Substitutions in a minibinder against a halobacterial DUF2188 protein

The target is a DUF2188 domain-containing protein from Halobacteria, possibly just one domain of it.

Target sequence: MSEEIRCWLVEREYDDKGLVTLTYATPDGESVYRRELAASAASGVTAAKELTPDKLEGVADEETRDRYATEADRTASNYDPDEPI

Starting binder, 86 residues: QGLRFKFPPHSASLEEYRRALRASARRIFRLREEGGPEARGAESRNKQIFALIFREVKEEDRRAVFEEVTKDFSEEQREILRRALQ

Co-folded model of the target and the binder:
């Protein structure tokens, strides 16, 4: 039971406390997975993750969906899925 | 609560990386000046953020980027940043 979809890193954010939020998106930018990490754990994360749909959340904003789709394509063009970035 | 900052995208220009690195460095120094246990913790984490951003710069450009980012910093400040990159 592994109906997984490949999601690509499209966004990294950090706050003034040094927590890092990673956003992985489906290639069409329609769904995302967000993960919060300490900066020490954010080093060497992979360019892609294989995720089941139940872990994904929809992206309501059309402009954001388009931006994520663009960035996902860029990440996929520059990295192998398991490559650290 | 807290401000959120974005890493430059992978296709960002060197100027965008320099801008992000300089902002990160200034945050580190502000936290050092503030002091106290909470600020020291945030300083340590922001040093790790500085290193994460710097690591995204292509290796061939890293020396030039570091020199430009730090050209107006004191030698003590430069050393702090160098240690964060080790």
């Amino acid at each position: 039971m592994s109906e997984e979809i490949r999601c690509w890193l499209v966004e990294r954010e950090y706050d003034d406390k040094g927590l890092v939020t990673l956003t992985y998106a489906t290639p069409d930018g329609e769904s995302v997975y967000r993960r919060e990490l300490a900066a020490s754990a954010a080093s060497g994360v992979t360019a892609a993750k294989e995720l089941t749909p139940d872990k994904l959340e929809g992206v309501a904003d059309e402009e954001t969906r388009d931006r994520y789709a663009t960035e996902a394509d860029r990440t996929a063009s520059n990295y192998d899925p398991d490559e650290p970035i | 609560q807290g401000l959120r900052f974005k890493f430059p995208p992978h296709s960002a220009s060197l100027e965008e990386y320099r801008r992000a690195l300089r902002a990160s460095a200034r945050r580190i120094f502000r936290l050092r000046e503030e002091g106290g246990p909470e600020a020291r913790g945030a300083e340590s984490r922001n040093k790790q953020i500085f290193a994460l951003i710097f690591r995204e710069v292509k290796e061939e450009d890293r020396r030039a980027v570091f020199e430009e980012v730090t050209k107006d910093f004191s030698e003590e400040q430069r050393e702090i940043l160098r240690r964060a990159l080790q």

The site centres on the target strand from Leu9 to Asp15 and the turn after it, with helices nearby around Ala39 and Glu71. The starting binder pairs its own strand with the target's and brings its second helix alongside. All structures and binding effects here are computed predictions, and none is measured. Each candidate is built on and compared with the reference, the best design so far, and all substitutions are in the binder.

1. Problem: What does S11Q+I49Y do to the starting design? Solution: Predicted binding is weaker. In the reference, loop residue Ser11 hydrogen-bonds to target Arg74, while Ile49 in the second helix rests against target Tyr14 and Ala39. Larger side chains may fit poorly, but the candidate has no reliable pose in which to check this. The starting design remains the reference.

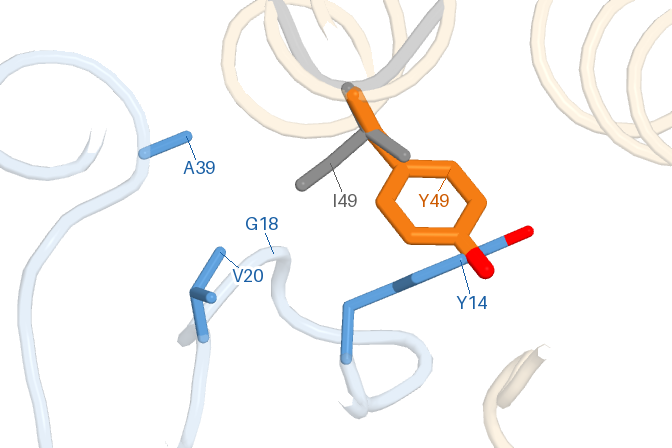
I49Y near target Tyr14, Gly18, Val20 and Ala39, overlaid on the earlier pose, with the old side chain gray, the new one orange and target residues blue. These views use one predicted model apiece and draw its polar contacts as dashes; only those that persist from model to model count as bonds in the text.

2. Problem: How does A42G+I53V, in the second helix, fare? Solution: It is expected to be a weaker binder and is dropped. Binder Ala42 only grazes target Asp16 and Lys17, whereas Ile53 lies against target Tyr14. Glycine may loosen the helix and valine may cover the ring less well, though the candidate's placement is too uncertain to tell.

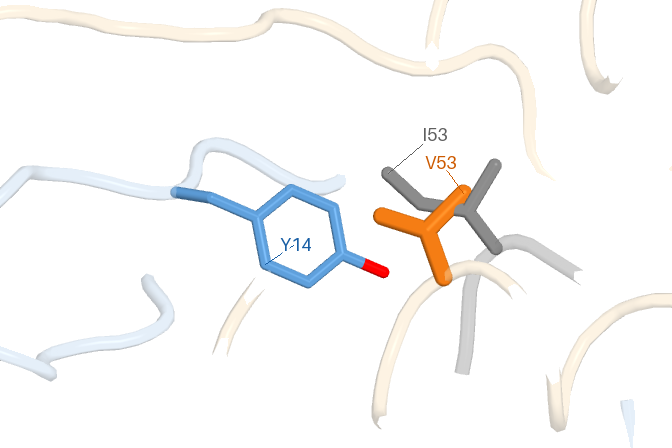
I53V beside target Tyr14.

3. Problem: What follows from G2W+L3R, near the N-terminus? Solution: The pair is predicted to be neutral. Both original residues make only glancing contact. Trp2 now leans on target Asp15, and Arg3 forms a backbone hydrogen bond with target Asp16. Binder Phe7 gains packing on target Val20, but Ile53 loses target Tyr14, so the changes may cancel. The reference stands.

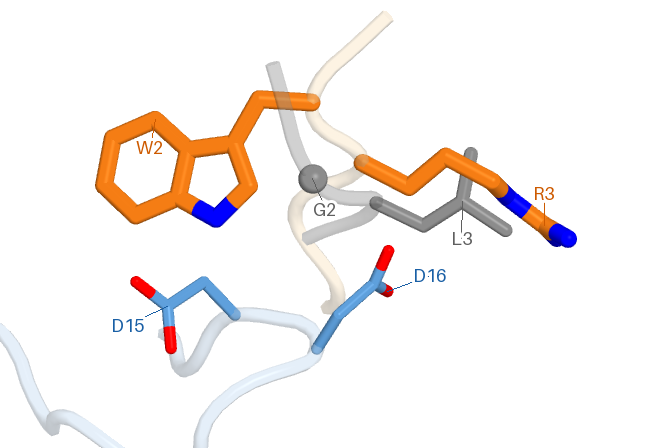
G2W+L3R with target Asp15 and Asp16.

4. Problem: What is the effect of P8L+F29L, in the strand and first helix? Solution: Predicted binding is stronger. Binder Pro8 has no lasting contact, but Leu8 settles against target Glu11 and Glu71, whose side chains offer nonpolar stems. The pose shifts: binder Leu3 gains a backbone hydrogen bond to target Asp16, and Lys6 loses both its salt bridge to target Glu11 and its proximity to the like-charged Arg67. Position 29 makes no steady target contact either way, so Leu8 is the likelier cause, though it is not isolated. This candidate becomes the reference.

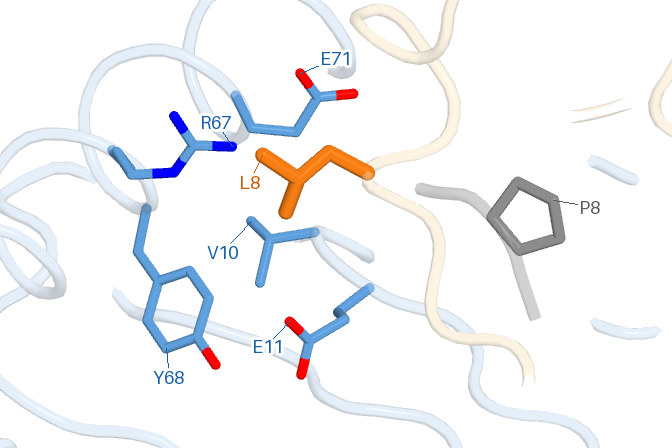
P8L among target Val10, Glu11, Arg67, Tyr68 and Glu71, with the old binder overlaid on the new pose.

5. Problem: What does P9V do, in the loop just past the strand? Solution: Predicted binding is much stronger. Binder Pro9 rests on target Val10 and Glu71 but has no backbone NH to donate. Val9 pairs its backbone with target Val10, makes a backbone hydrogen bond to Glu71, and nestles against target Leu9, Val10 and Glu11. Binder His10 also gains a bond to the backbone of target Thr75. Valine probably helps by extending the strand pairing, and it is carried forward.

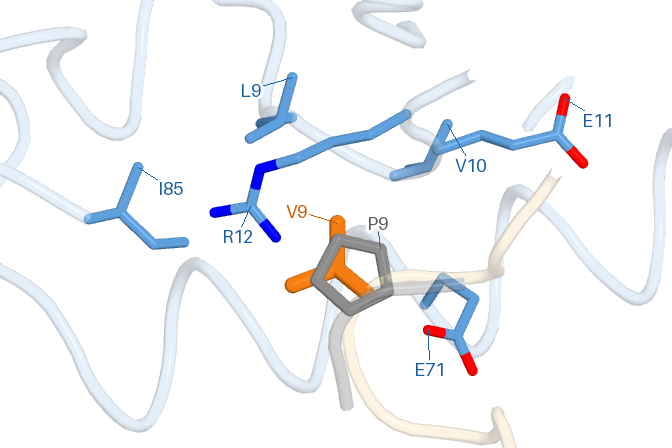
P9V with target Leu9, Val10, Glu11, Arg12, Glu71 and Ile85.

6. Problem: How does L3T+R45K compare with the reference? Solution: Predicted binding is essentially unchanged. Thr3 gives up leucine's packing on target Asp16 but keeps the backbone bonds, which need no particular side chain. Lys45, in the second helix, lies against target Lys17 as arginine does. Binder Phe5 loses its packing on target Tyr14, amid small gains elsewhere. Neither substitution is kept.

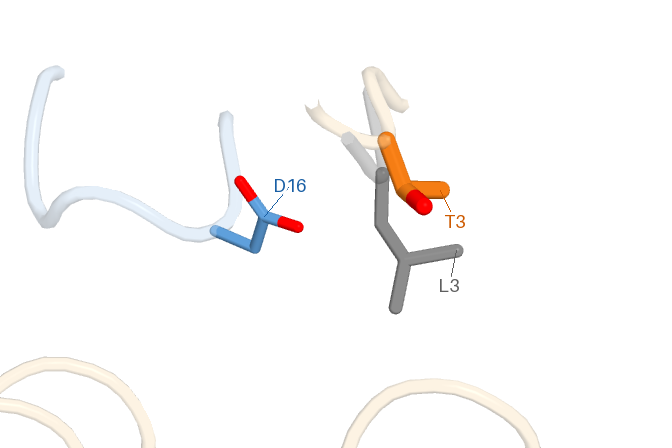
L3T beside target Asp16.

7. Problem: What comes of L8K+H10E, in the strand and adjoining loop? Solution: The pair is predicted to be strongly deleterious and is discarded. Binder Leu8 fits against target Glu11, Tyr68 and Glu71; Lys8 keeps only Glu71 of these and brings positive charge near target Arg67. Glu10 trades histidine's hydrogen bonds with target Thr75 for bonds to Asn78 and Tyr79. Repulsion and lost packing are plausible causes, but the substitutions cannot be judged separately.

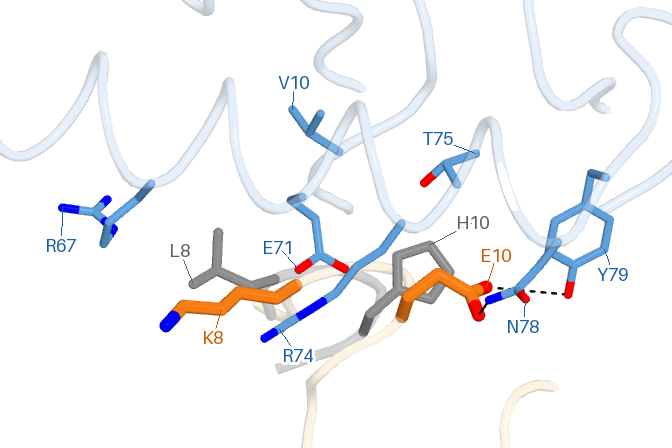
L8K+H10E with target Val10, Arg67, Glu71, Arg74, Thr75, Asn78 and Tyr79.

8. Problem: How does F5Q+E56D, in the strand and second helix, fare? Solution: It is expected to be a far weaker binder. In the reference, Phe5 pairs with the backbone of target Tyr14 and packs against that residue, while Glu56 forms a salt bridge with target Arg12 and a hydrogen bond to Tyr14. Glutamine lacks the ring, and the shorter aspartate may not reach. No dependable pose emerges to test either idea, and the reference stays.

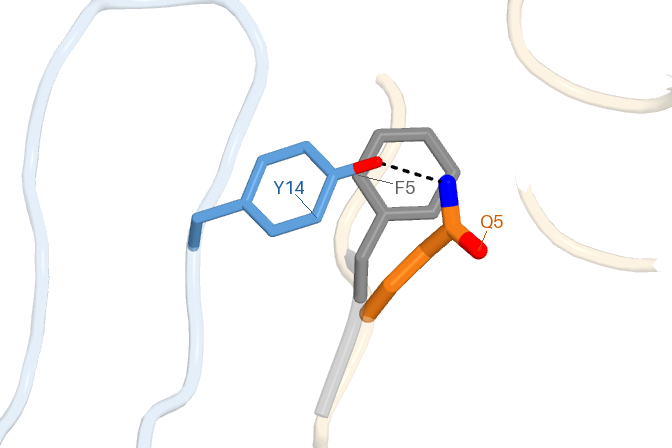
F5Q beside target Tyr14.

9. Problem: What is the effect of S11W+N46L? Solution: Predicted binding is much weaker. Binder Ser11 hydrogen-bonds to target Glu71 and Arg74. Trp11 retains a bond to Glu71 but loses the backbone bond to it and the link to Arg74. In the second helix, Leu46 still touches target Asp16 but cannot replace asparagine's hydrogen bond to that residue's backbone. Either polar loss could matter, and the candidate is set aside.

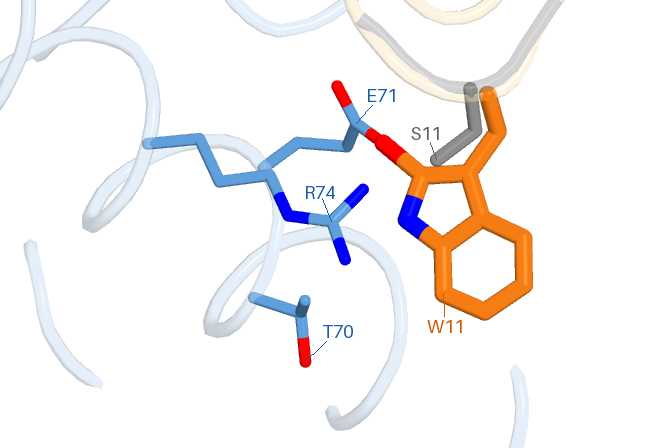
S11W near target Thr70, Glu71 and Arg74.

10. Problem: What does L3M+S11L do, in the loops flanking the strand? Solution: This pair is predicted to be highly deleterious. Met3 reproduces leucine's contacts with target Asp16. Leu11, however, merely rests against target Glu71 and Arg74, without serine's hydrogen bonds. Since position 3 tolerates other changes, position 11 is the likelier cause, and a small polar residue appears to suit these charged neighbours. The reference is retained.

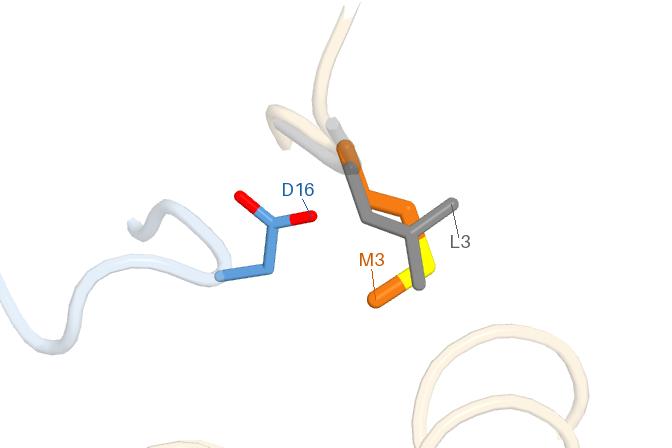
L3M beside target Asp16.

11. Problem: What follows from G2N+S24F? Solution: The candidate is expected to be a stronger binder. Asn2, like glycine, hardly reaches the target. In the first helix, Ser24 has no persistent contact, whereas Phe24 lies against target Asp15 and Asp16. Binder Arg4 gains packing on target Glu13, while Phe5 loses its packing on target Tyr14. The ring's added coverage of the turn probably helps, although it is not tested alone. Both substitutions enter the reference.

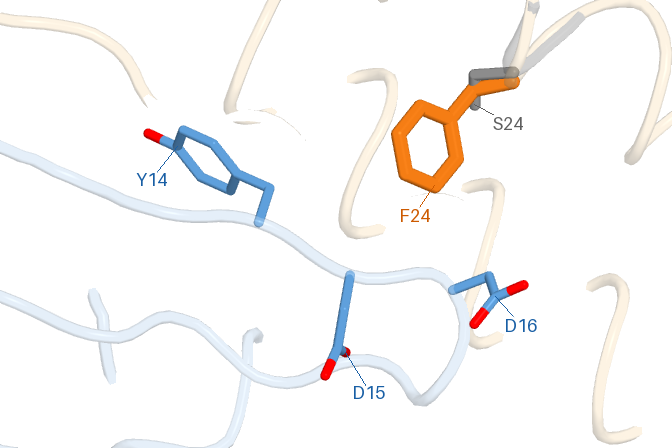
S24F with target Tyr14, Asp15 and Asp16.

12. Problem: How does R4F+L52F, in the strand and second helix, compare? Solution: Predicted binding is weaker. Phe4 still lies against target Glu13 but forfeits arginine's salt bridge. Phe52 keeps leucine's contact with target Tyr14 while exchanging target Ala39 for Ala42 and Ser43. The lost charge pair is a reasonable explanation, though the larger ring at 52 may contribute. Neither is adopted.

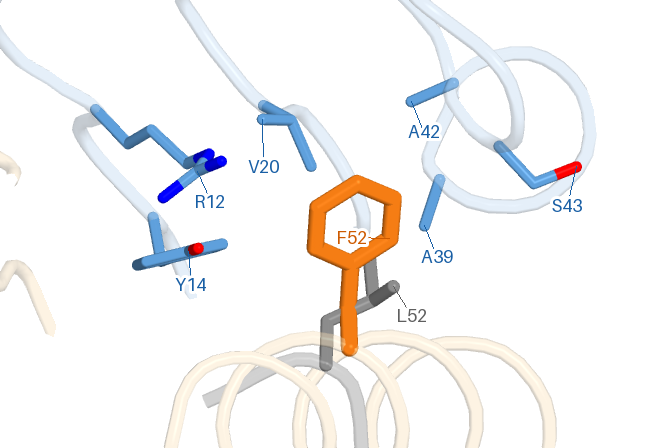
L52F among target Arg12, Tyr14, Val20, Ala39, Ala42 and Ser43.

13. Problem: What does F5K+F7Y do in the strand? Solution: It is predicted to be severely deleterious. Binder Phe5 and Phe7 pair with the backbones of target Tyr14 and Arg12, respectively, and Phe7 also packs on Tyr14. Neither replacement holds a steady target contact. The backbone groups are still present, so these side chains presumably help position the strand. The reference is unchanged.

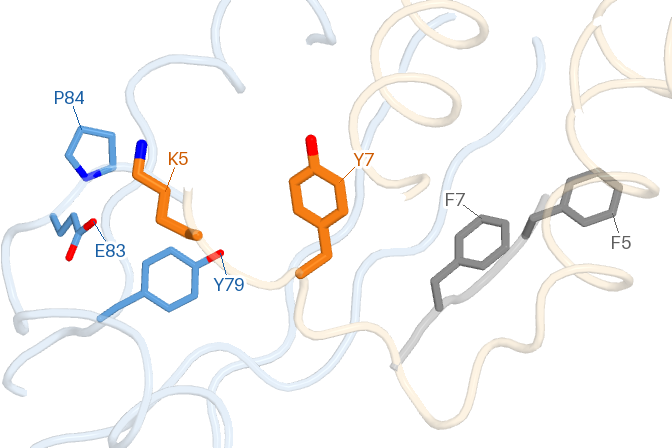
F5K+F7Y with target Tyr79, Glu83 and Pro84, the old binder overlaid on the new pose.

14. Problem: What is the effect of R27Y, in the first helix? Solution: It is predicted to be neutral. Arginine's salt bridge with target Asp16 gives way to tyrosine packing on the same residue, and binder Asn2 gains a backbone hydrogen bond there. The salt bridge thus seems replaceable, but Arg27 stays in the reference.

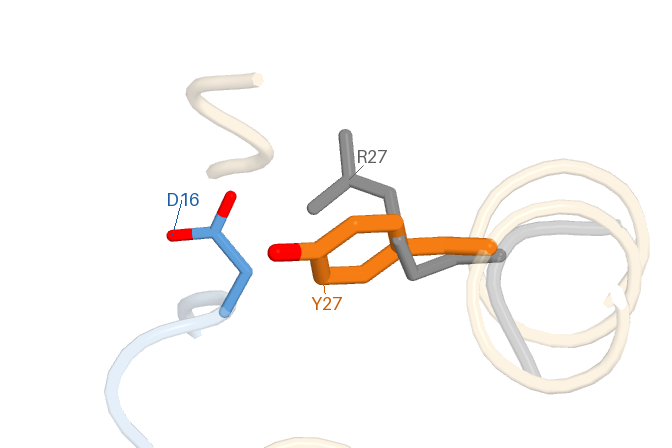
R27Y beside target Asp16.

15. Problem: How does L8G+V9T, at the strand's end, fare? Solution: It is expected to be a weaker binder. Gly8 has no side chain to replace leucine's packing on target Glu11, Tyr68 and Glu71. Thr9 keeps the pairing with target Val10 and adds hydrogen bonds to the target backbone, but loses packing on target Leu9 and Glu11 and the bond to Glu71. Binder Ser11 also loses its bond to target Arg74. The new bonds apparently fail to compensate, and the pair is dropped.

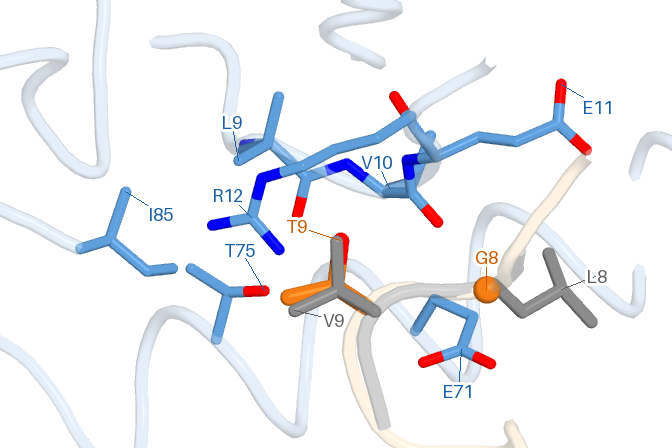
L8G+V9T with target Leu9, Val10, Glu11, Arg12, Glu71, Thr75 and Ile85.

16. Problem: What does F7Y do on its own? Solution: Predicted binding is far weaker. Tyr7 keeps phenylalanine's pairing with target Arg12 and packing on target Tyr14, and even adds a hydrogen bond and packing with Arg12. Further along, binder Val9 and Ser11 lose their backbone bonds to target Glu71. Accommodating the hydroxyl may displace that loop, though contacts alone do not clearly explain so large a drop. Phe7 is kept.

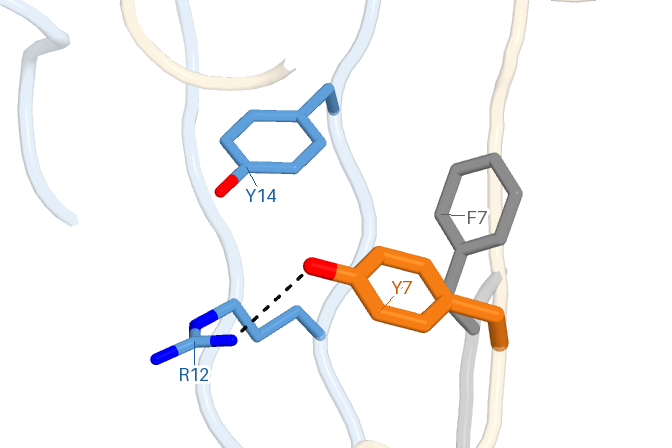
F7Y with target Arg12 and Tyr14.

17. Problem: What comes of L8V+E56D? Solution: The candidate is expected to be a much weaker binder and is discarded. Valine may be too short for leucine's place against target Glu11, Tyr68 and Glu71, and aspartate too short for glutamate's links to target Arg12 and Tyr14. As with the earlier E56D candidate, no trustworthy pose results, which casts suspicion on that substitution without isolating it.

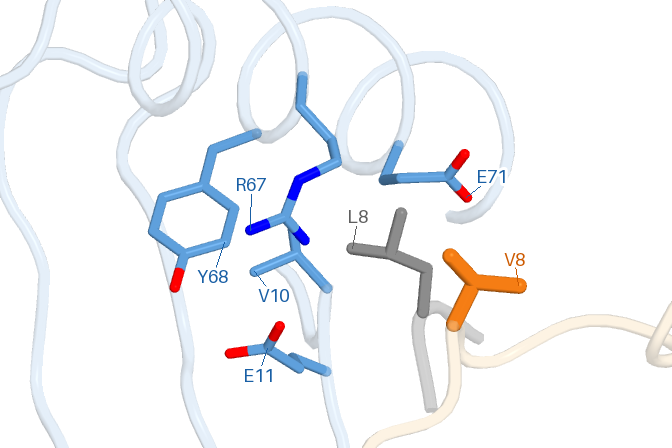
L8V among target Val10, Glu11, Arg67, Tyr68 and Glu71.

18. Problem: What is the effect of R45M, in the second helix? Solution: Predicted binding is about the same. Arginine only brushes target Lys17 and Gly18, while methionine packs against both. This contact seems peripheral, consistent with the earlier tolerance of lysine here. The reference stands.

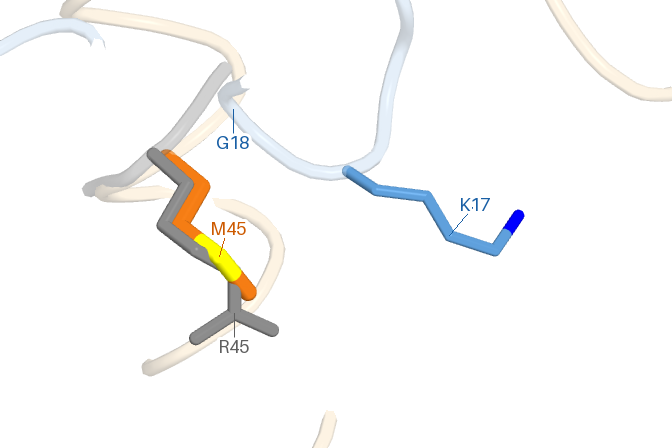
R45M with target Lys17 and Gly18.

The best design is candidate 11, carrying G2N+P8L+P9V+S24F+F29L. Its interface is confidently modelled, and its predicted binding is far stronger than that of the starting design.

Final binder: QNLRFKFLVHSASLEEYRRALRAFARRILRLREEGGPEARGAESRNKQIFALIFREVKEEDRRAVFEEVTKDFSEEQREILRRALQ

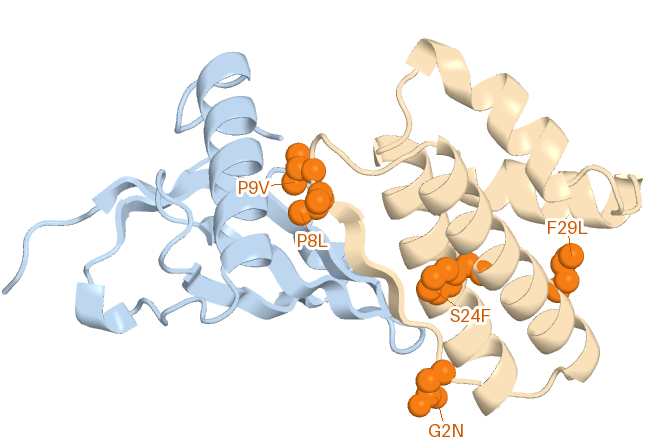
The final complex, with the target pale blue, the binder pale orange and side chains that differ from the start as orange spheres.

For this target, the predictions favor extended backbone pairing, with binder positions 3, 5, 7 and 9 meeting target Asp16, Tyr14, Arg12 and Val10. They favor phenylalanine at 7, probably also at 5, and valine over proline at 9. Against the target helix bearing Glu71, the preferred set is leucine at 8 for packing, with histidine at 10 and serine at 11 for hydrogen bonds.

Around target Tyr14, the predictions favor retaining aliphatic residues at binder positions 49, 52 and 53, and a full-length glutamate at 56 that also reaches target Arg12. Binder Arg4 complements target Glu13, while Phe24 and Asn46 engage the target's Asp16 turn. Most of these preferences come from paired substitutions and are tentative. Binder positions 2, 3, 27 and 45 appear tolerant. The predictions argue against tyrosine at 7 and, less directly, against polar replacements at 5, short or positive residues at 8, bulky residues at 11 and aspartate at 56.